Mutations in a minibinder designed against a DUF2750 domain-containing protein

A tryptophan in a loop is the most distinctive residue of this site on a DUF2750 domain-containing protein from Chromatiaceae. The site also takes in several strands and helices bearing hydrophobic and acidic side chains. All structures and effects described here come from computation, and none has been measured at the bench.

Target sequence: MSAPLSASELSGVFSQPAPDRYTFFLTEATLQDKVWTLKGAGGFVTFSDEEGRDCFPFWPAPEFAEALANDDWSDCEAEPLALAVFMERWLTGMTRDGRLVAVFPAPDGSCIVMDPQTLLQDLEEERNQPD

Starting binder, 84 residues: SPAFDNFLKNLEAAKGNAPPLIRMYVLVERVHKRKLAGLPVAPSDAAFKEEVMGGGEPTLEDLEKMMELLKEAMAGFRIKPKRN

Backbone model:
Amino acid sequence: MSAPLSASELSGVFSQPAPDRYTFFLTEATLQDKVWTLKGAGGFVTFSDEEGRDCFPFWPAPEFAEALANDDWSDCEAEPLALAVFMERWLTGMTRDGRLVAVFPAPDGSCIVMDPQTLLQDLEEERNQPD
Amino acid sequence: SPAFDNFLKNLEAAKGNAPPLIRMYVLVERVHKRKLAGLPVAPSDAAFKEEVMGGGEPTLEDLEKMMELLKEAMAGFRIKPKRN
């Protein structure tokens, strides 16, 4: 997805259930060779899951990340990560540190939250899919 | 159908555990997309498809029901938007 997203496209994707946004994330991250997170003055944004565990959030395009950069997060900007850096350094580091990934959070707070190793495996498998 | 019956056993075994649930969802969606296009299961997915669905061939209706059940099993995750 190389062109800027329209407001209609953003709303349409955000309205999908979290599992569908997860598969959307896999496809777009491997197609665009990058993912997006949020970074403010104090560093990268994290969220808590229902059990209080730290989750790093990721989006497939900057416009989605920017939609979450409001209120207490208004100082944050979308930050790109090359897919190789994300897979090789971020996901491995998060595994070491016991951190979770929040894949494609929507404004209503819904998303798939899971261990980084499962996301890594899914990204590797997506990259190997026949086209 | 046999594929759907095998799927249900795996769904029940995976309830409450996000990694196997999402991995099954990714598989089912891929199989569904290819079946709509008249294509067989991708070779890279064949082993996992056998594990989840057995040797039986799911119908399009089976696959759509599988996706709905998996979405229901994964419903309700919410992030508390609390900056750490």
């Amino acid at each position: 997805m190389s062109a800027p997203l329209s407001a209609s496209e953003l709303s349409g994707v955000f309205s999908q259930p979290a599992p569908d946004r997860y598969t959307f994330f896999l496809t777009e991250a491997t197609l665009q060779d990058k993912v997006w997170t949020l970074k403010g003055a104090g560093g990268f944004v994290t969220f808590s899951d229902e059990e209080g565990r730290d989750c790093f959030p990721f989006w497939p395009a900057p416009e989605f990340a920017e939609a979450l950069a409001n209120d207490d997060w208004s100082d944050c900007e979308a930050e790109p990560l090359a897919l190789a850096v994300f897979m090789e350094r971020w996901l491995t580091g998060m595994t070491r540190d016991g951190r979770l990934v929040a894949v494609f959070p929507a404004p209503d707070g819904s998303c798939i939250v899971m261990d980084p190793q499962t996301l890594l495996q899914d990204l590797e498998e997506e990259r190997n899919q026949p086209d | 159908s046999p594929a759907f019956d095998n799927f249900l056993k795996n769904l029940e075994a995976a309830k409450g555990n996000a990694p196997p649930l999402i991995r099954m969802y990714v598989l089912v969606e891929r199989v569904h997309k290819r079946k709509l296009a008249g294509l067989p299961v991708a070779p890279s997915d064949a082993a996992f498809k056998e594990e989840v669905m057995g040797g039986g061939e799911p119908t399009l209706e089976d696959l759509e029901k599988m996706m709905e059940l998996l979405k229901e099993a994964m419903a309700g995750f919410r992030i508390k938007p609390k900056r750490n």

The starting binder lays its second helix against the target's Y22, L26, I112 and M114, and runs its C-terminal tail past the target's F47 to that tryptophan, W73. Mutations are always in the binder. Each mutant is compared with the parent, meaning the best design up to that point.

(1) R to A at position 78 and K to F at position 80 have a negative predicted effect. In the tail, R78 lies against the target's G109 and S110, whereas alanine hardly reaches the surface. F80 rests on the target's G109, but the backbone hydrogen bond to target S48 passes from binder position 80 to 82, and binder I79 leaves target F47. This suggests a less favorable seating of the tail.

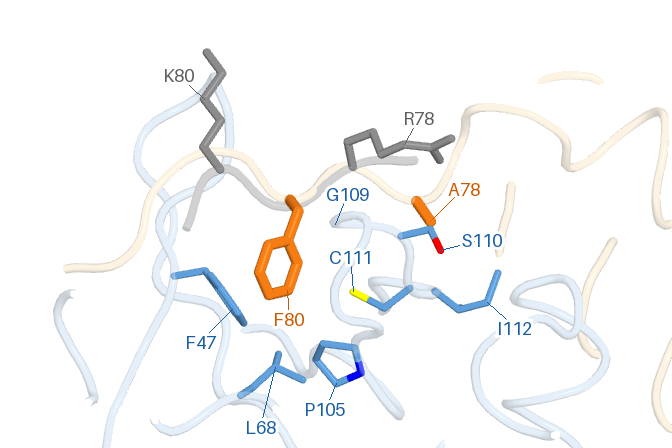
R to A at position 78 and K to F at position 80 near target F47, G109 and S110, with old side chains gray, new ones orange and target residues blue. The close-ups each come from a single predicted structure, whose polar contacts are dashed; the text follows the consensus of the predictions, so the two can differ.

(2) For Y to E at position 25 with R to P at position 83, the predicted effect is strongly negative, and the binder cannot be placed reliably. The parent's Y25, in helix 2, covers the target's P19 and T23 and hydrogen-bonds to its D20, which a glutamate would probably repel. Proline also lacks the charge that pairs binder R83 with target D75. Either mutation could be responsible.

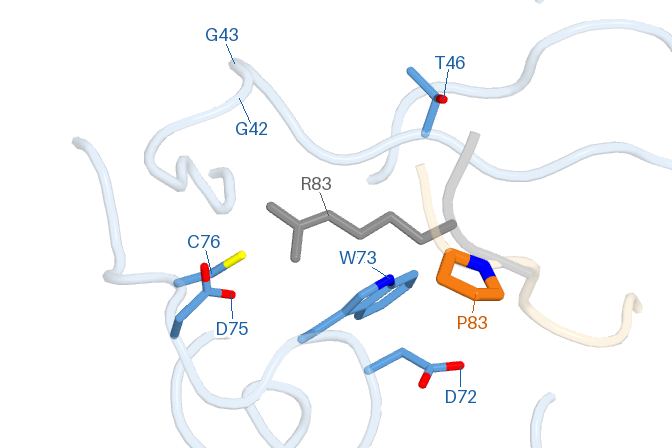
R to P at position 83, with target D72, W73 and D75.

(3) Combining I to Q at position 22 with R to E at position 23 gives a large negative predicted effect. The binder's I22 sits among the target's P19, Y22, I112 and M114, and its R23 forms a salt bridge with target E125. In the mutant the binder shifts, Q22 hydrogen-bonds to the backbone of target V113, and E23 lies near the like-charged target D115. Polarity in a hydrophobic patch and charge reversal on an acidic face are both plausible costs.

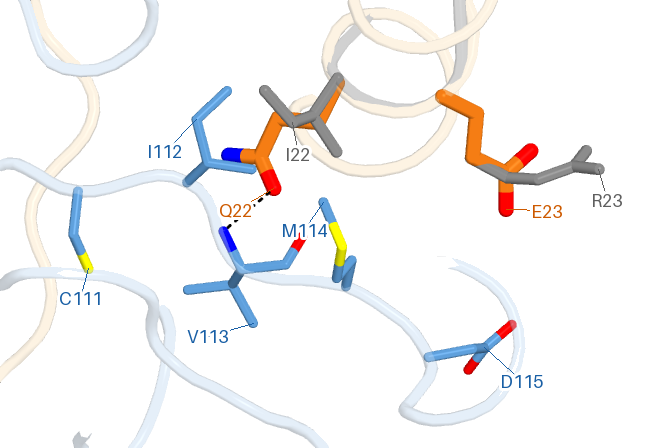
I to Q at position 22 and R to E at position 23 near target I112, V113, M114 and D115, with the parent superimposed on the mutant's pose.

(4) The predicted effect of R to K at position 23 and R to F at position 34 is strongly negative, with no dependable pose. Lysine keeps the charge of R23 but is shorter and may engage the target's T118 and E125 less well. The binder's R34 only grazes target P130, so the contacts do little to explain an effect this large.

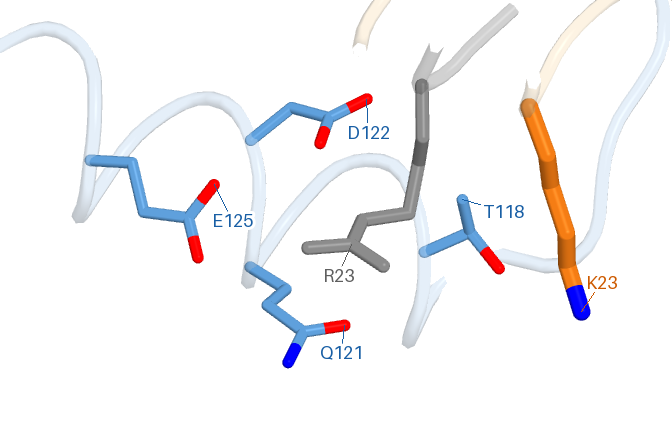
R to K at position 23, with target T118, Q121, D122 and E125.

(5) Y to N at position 25 is paired with R to I at position 83, and the predicted effect is strongly negative. No reliable complex emerges. Asparagine is probably too small to replace the tyrosine ring over the target's P19 and T23, and isoleucine cannot make arginine's bonds to target D75 and the D72 backbone. As in mutant 2, the two positions cannot be separated.

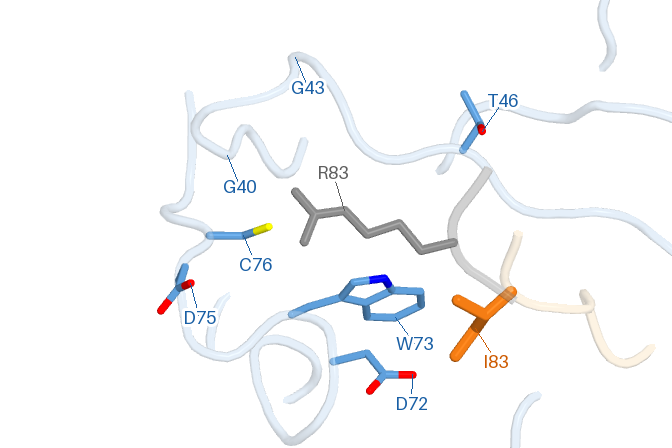
R to I at position 83, with target D72, W73 and D75.

(6) With R to K at position 78 and P to R at position 81, the predicted effect is positive. Where proline only brushes the target's F47 and W73, R81 lies against both and against L68, hydrogen-bonding to N70 and the L68 backbone. Arginine's long stem and polar tip seem suited to aromatic rings bordered by carbonyls. K78 adds a salt bridge to target D108, and binder K82 pairs backbones with target T46, although binder R83 gives up target W73 and D75. Both mutations are carried into the new parent.

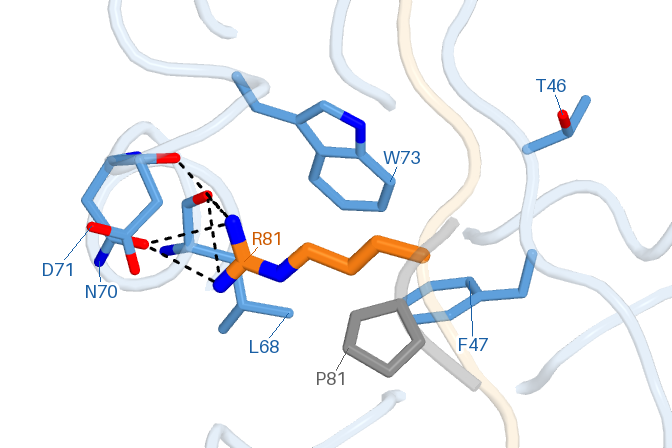
P to R at position 81, with target F47, L68, N70 and W73.

(7) P to D at position 19 together with Y to I at position 25 has a negative predicted effect. The binder's P19 touches target T118, and aspartate adds hydrogen bonds to that residue and to the target's D115 backbone, though close to the D115 charge. Isoleucine loses the tyrosine's hydrogen bond to target D20 and most of its packing, which may outweigh those gains.

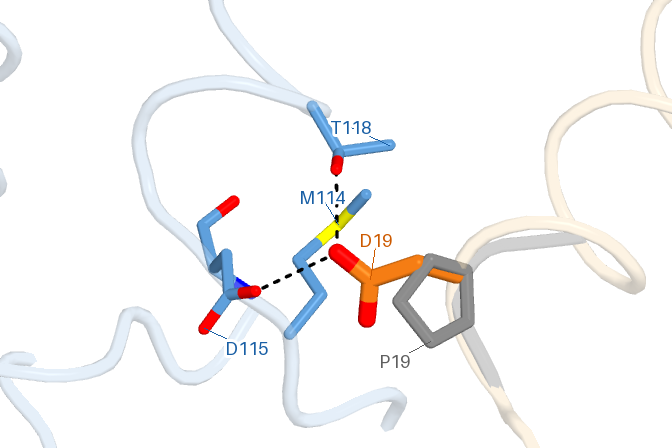
P to D at position 19, with target M114, D115 and T118.

(8) The predicted effect is negative for E to Y at position 29 with F to L at position 77. Tyrosine removes a like-charge approach to target D20 and trades a hydrogen bond with target T23 for one with T27. In the tail, leucine loses the phenylalanine's contact with target E50. Binder I22 also parts from target P19, so looser packing may offset the relief of charge.

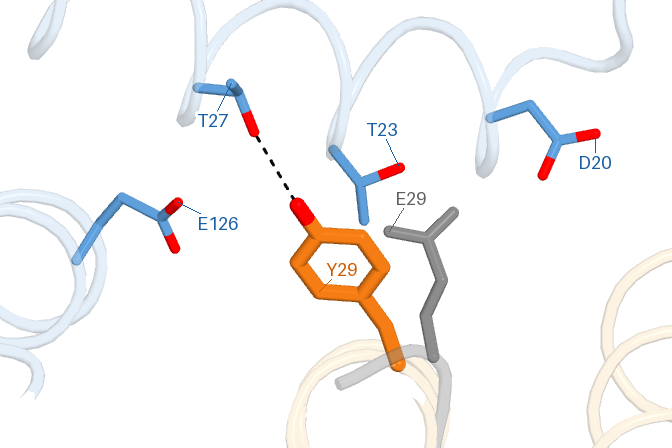
E to Y at position 29, with target D20, T23 and T27.

(9) N to V at position 10 and M to L at position 74 are predicted to be about neutral. Position 10, in helix 1, makes no lasting contact with the target as either residue. In helix 4, leucine meets the target's P19 and I112 just as methionine does, suggesting that either hydrophobic side chain serves. Neither mutation is retained.

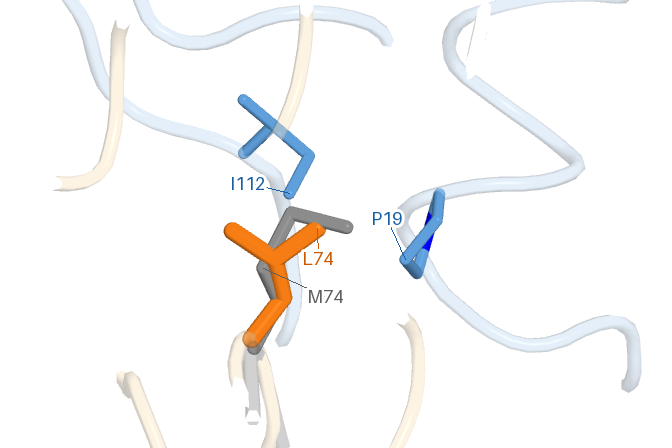
M to L at position 74, with target P19 and I112.

(10) R to Y at position 23 with I to F at position 79 yields a strongly negative predicted effect and leaves the pose uncertain. The parent's I79 fits among the target's F47, S48, C111 and V113, where a rigid ring may be too bulky. Tyrosine also removes a positive charge from helix 2 beside the target's T118 and its acidic neighbors.

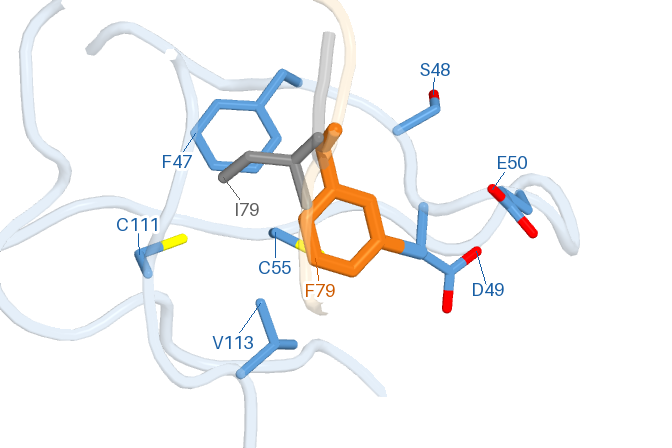
I to F at position 79, with target F47, S48, C111 and V113.

(11) For I to A at position 22 and S to E at position 44, the predicted effect is positive. Alanine still touches the target's Y22 and I112 but no longer its P19 or M114. Binder P19 now reaches target M114 and binder R23 bridges to target D122, so the smaller residue may let helix 2 settle more favorably. In helix 3, E44 lies against target N128 in place of serine's hydrogen bond to target Q129. Binder F77 also gains a backbone bond to target C111. Both mutations join the parent.

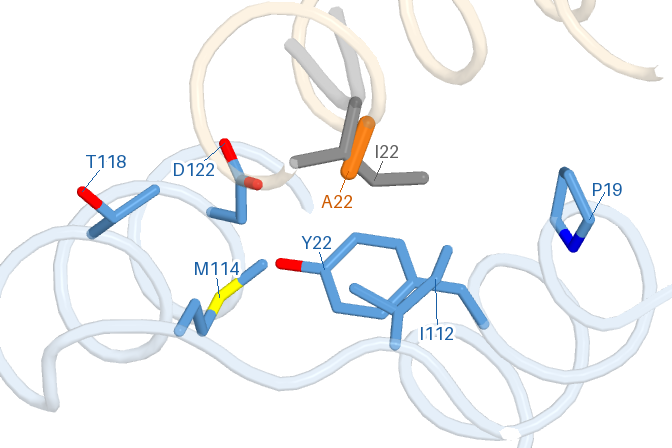
I to A at position 22, with target P19, Y22, I112 and M114.

(12) A negative effect is predicted for I to M at position 79 with K to R at position 82. Methionine keeps most of isoleucine's contacts, exchanging target C111 for C55. Arginine reproduces those of lysine, including the salt bridge to target D54. The more flexible methionine may fit less snugly, but the contacts offer no clear explanation.

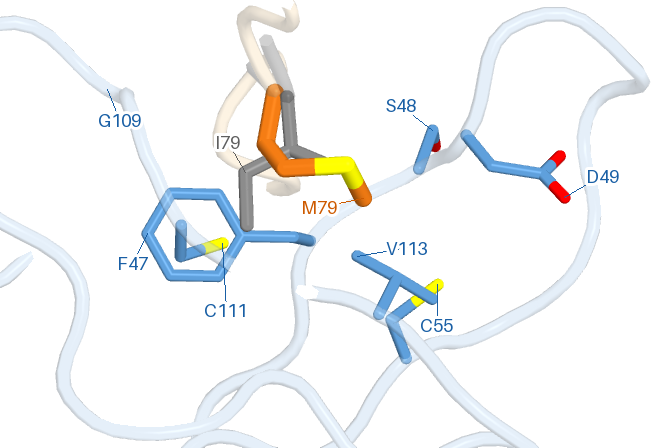
I to M at position 79, with target F47, C55, C111 and V113.

(13) P to D at position 19 and I to L at position 79 produce essentially no predicted change. D19 again hydrogen-bonds to the target's T118 and D115 backbone, with like charges close by. Leucine retains target F47, C111 and V113 but loses S48 and D49. Unless the effects cancel, both are tolerated, which points toward the loss of binder Y25 as the cost in mutant 7. The parent is kept.

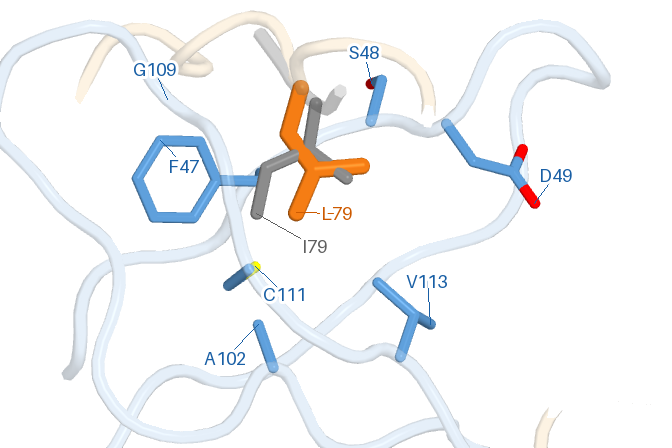
I to L at position 79, with target F47, S48, C111 and V113.

(14) When E to N at position 44 accompanies K to I at position 80, the predicted effect is negative. Asparagine does not hold glutamate's contact with target N128, and the binder's nearby A42 and D45 lose target P130 and Q129, respectively. I80 preserves the backbone bond to target S48, so the visible losses lie mainly around helix 3, though the lysine's charge may also matter.

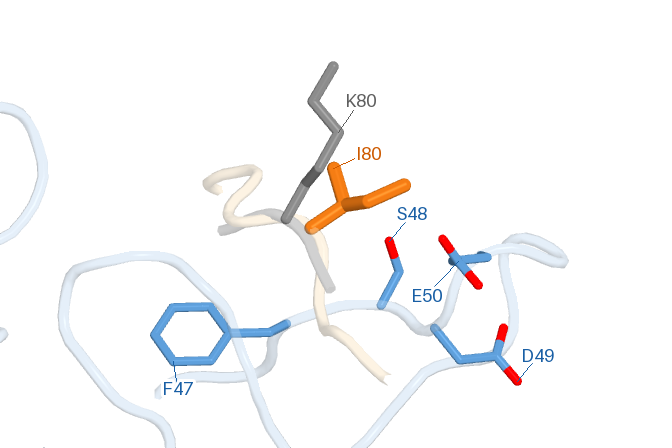
K to I at position 80, with target F47, S48, D49 and E50.

(15) A to E at position 22 and V to L at position 26 have a large negative predicted effect. Glutamate abandons alanine's contacts with the target's Y22 and I112 and hydrogen-bonds to its V113 backbone, as glutamine does in mutant 3. Leucine keeps target Y22 but trades valine's contact with target L26 for M114. Binder P19 and R23 both leave target T118, suggesting that the larger residues displace helix 2.

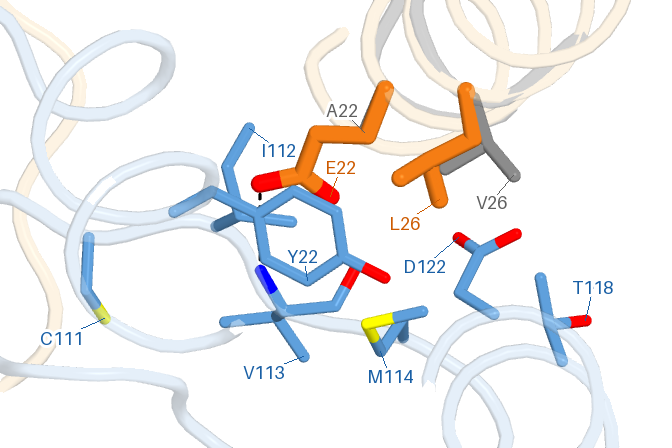
A to E at position 22 and V to L at position 26 near target Y22, I112, V113 and M114, with the parent superimposed on the mutant's pose.

(16) The predicted effect of R to E at position 23 with E to D at position 44 is strongly negative. Reversing the charge removes the salt bridges to the target's D122 and E125 and puts E23 near target D115, where repulsion is likely. Binder A22 also slips off target Y22. Aspartate at position 44, like asparagine, appears too short to stay on target N128.

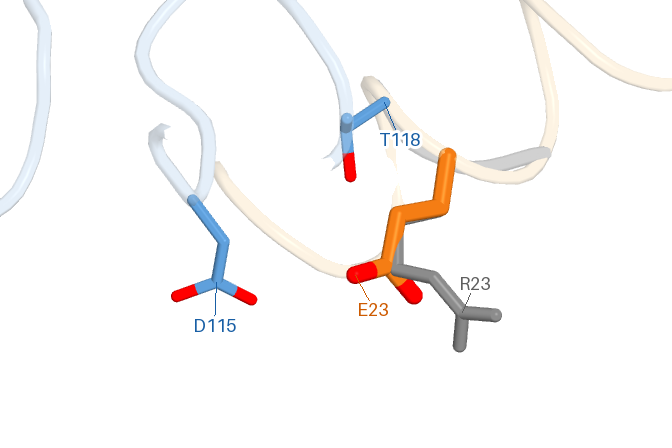
R to E at position 23 near target D115 and T118, with the parent superimposed on the mutant's pose.

The best design is mutant 11, which differs from the start by A22, E44, K78 and R81. Its predicted interface is confident and far more favorable than the starting one.

Final binder: SPAFDNFLKNLEAAKGNAPPLARMYVLVERVHKRKLAGLPVAPEDAAFKEEVMGGGEPTLEDLEKMMELLKEAMAGFKIKRKRN

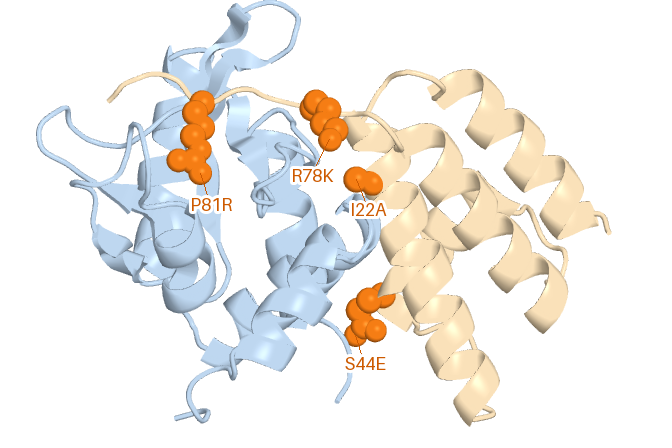
The final complex, with the target pale blue, the binder pale orange and side chains that differ from the start as orange spheres.

The predictions favor a binder that combines a closely fitted helix with an extended, basic tail, although all mutations come in pairs and individual contributions are inferred. In helix 2, they favor small nonpolar residues, A22 and V26, against the target's Y22, L26 and I112. Tyrosine is preferred at binder position 25, over the target's P19 and D20, and arginine at position 23, facing the target's D122 and E125. Glutamate suits position 44 beside target N128, and either methionine or leucine serves at position 74.

In the tail, the predictions favor isoleucine or leucine at position 79, among the target's F47, C111 and V113, and R81 against the target's F47 and W73. Lysines at binder positions 78 and 82 meet target D108 and D54, while the backbone at positions 80 and 82 pairs with target S48 and T46. The changes to avoid are those found in the poorer predicted complexes: any tested replacement of binder R23 or Y25, long polar residues at position 22, shorter ones at 44, phenylalanine or methionine at 79, and hydrophobic residues at 80.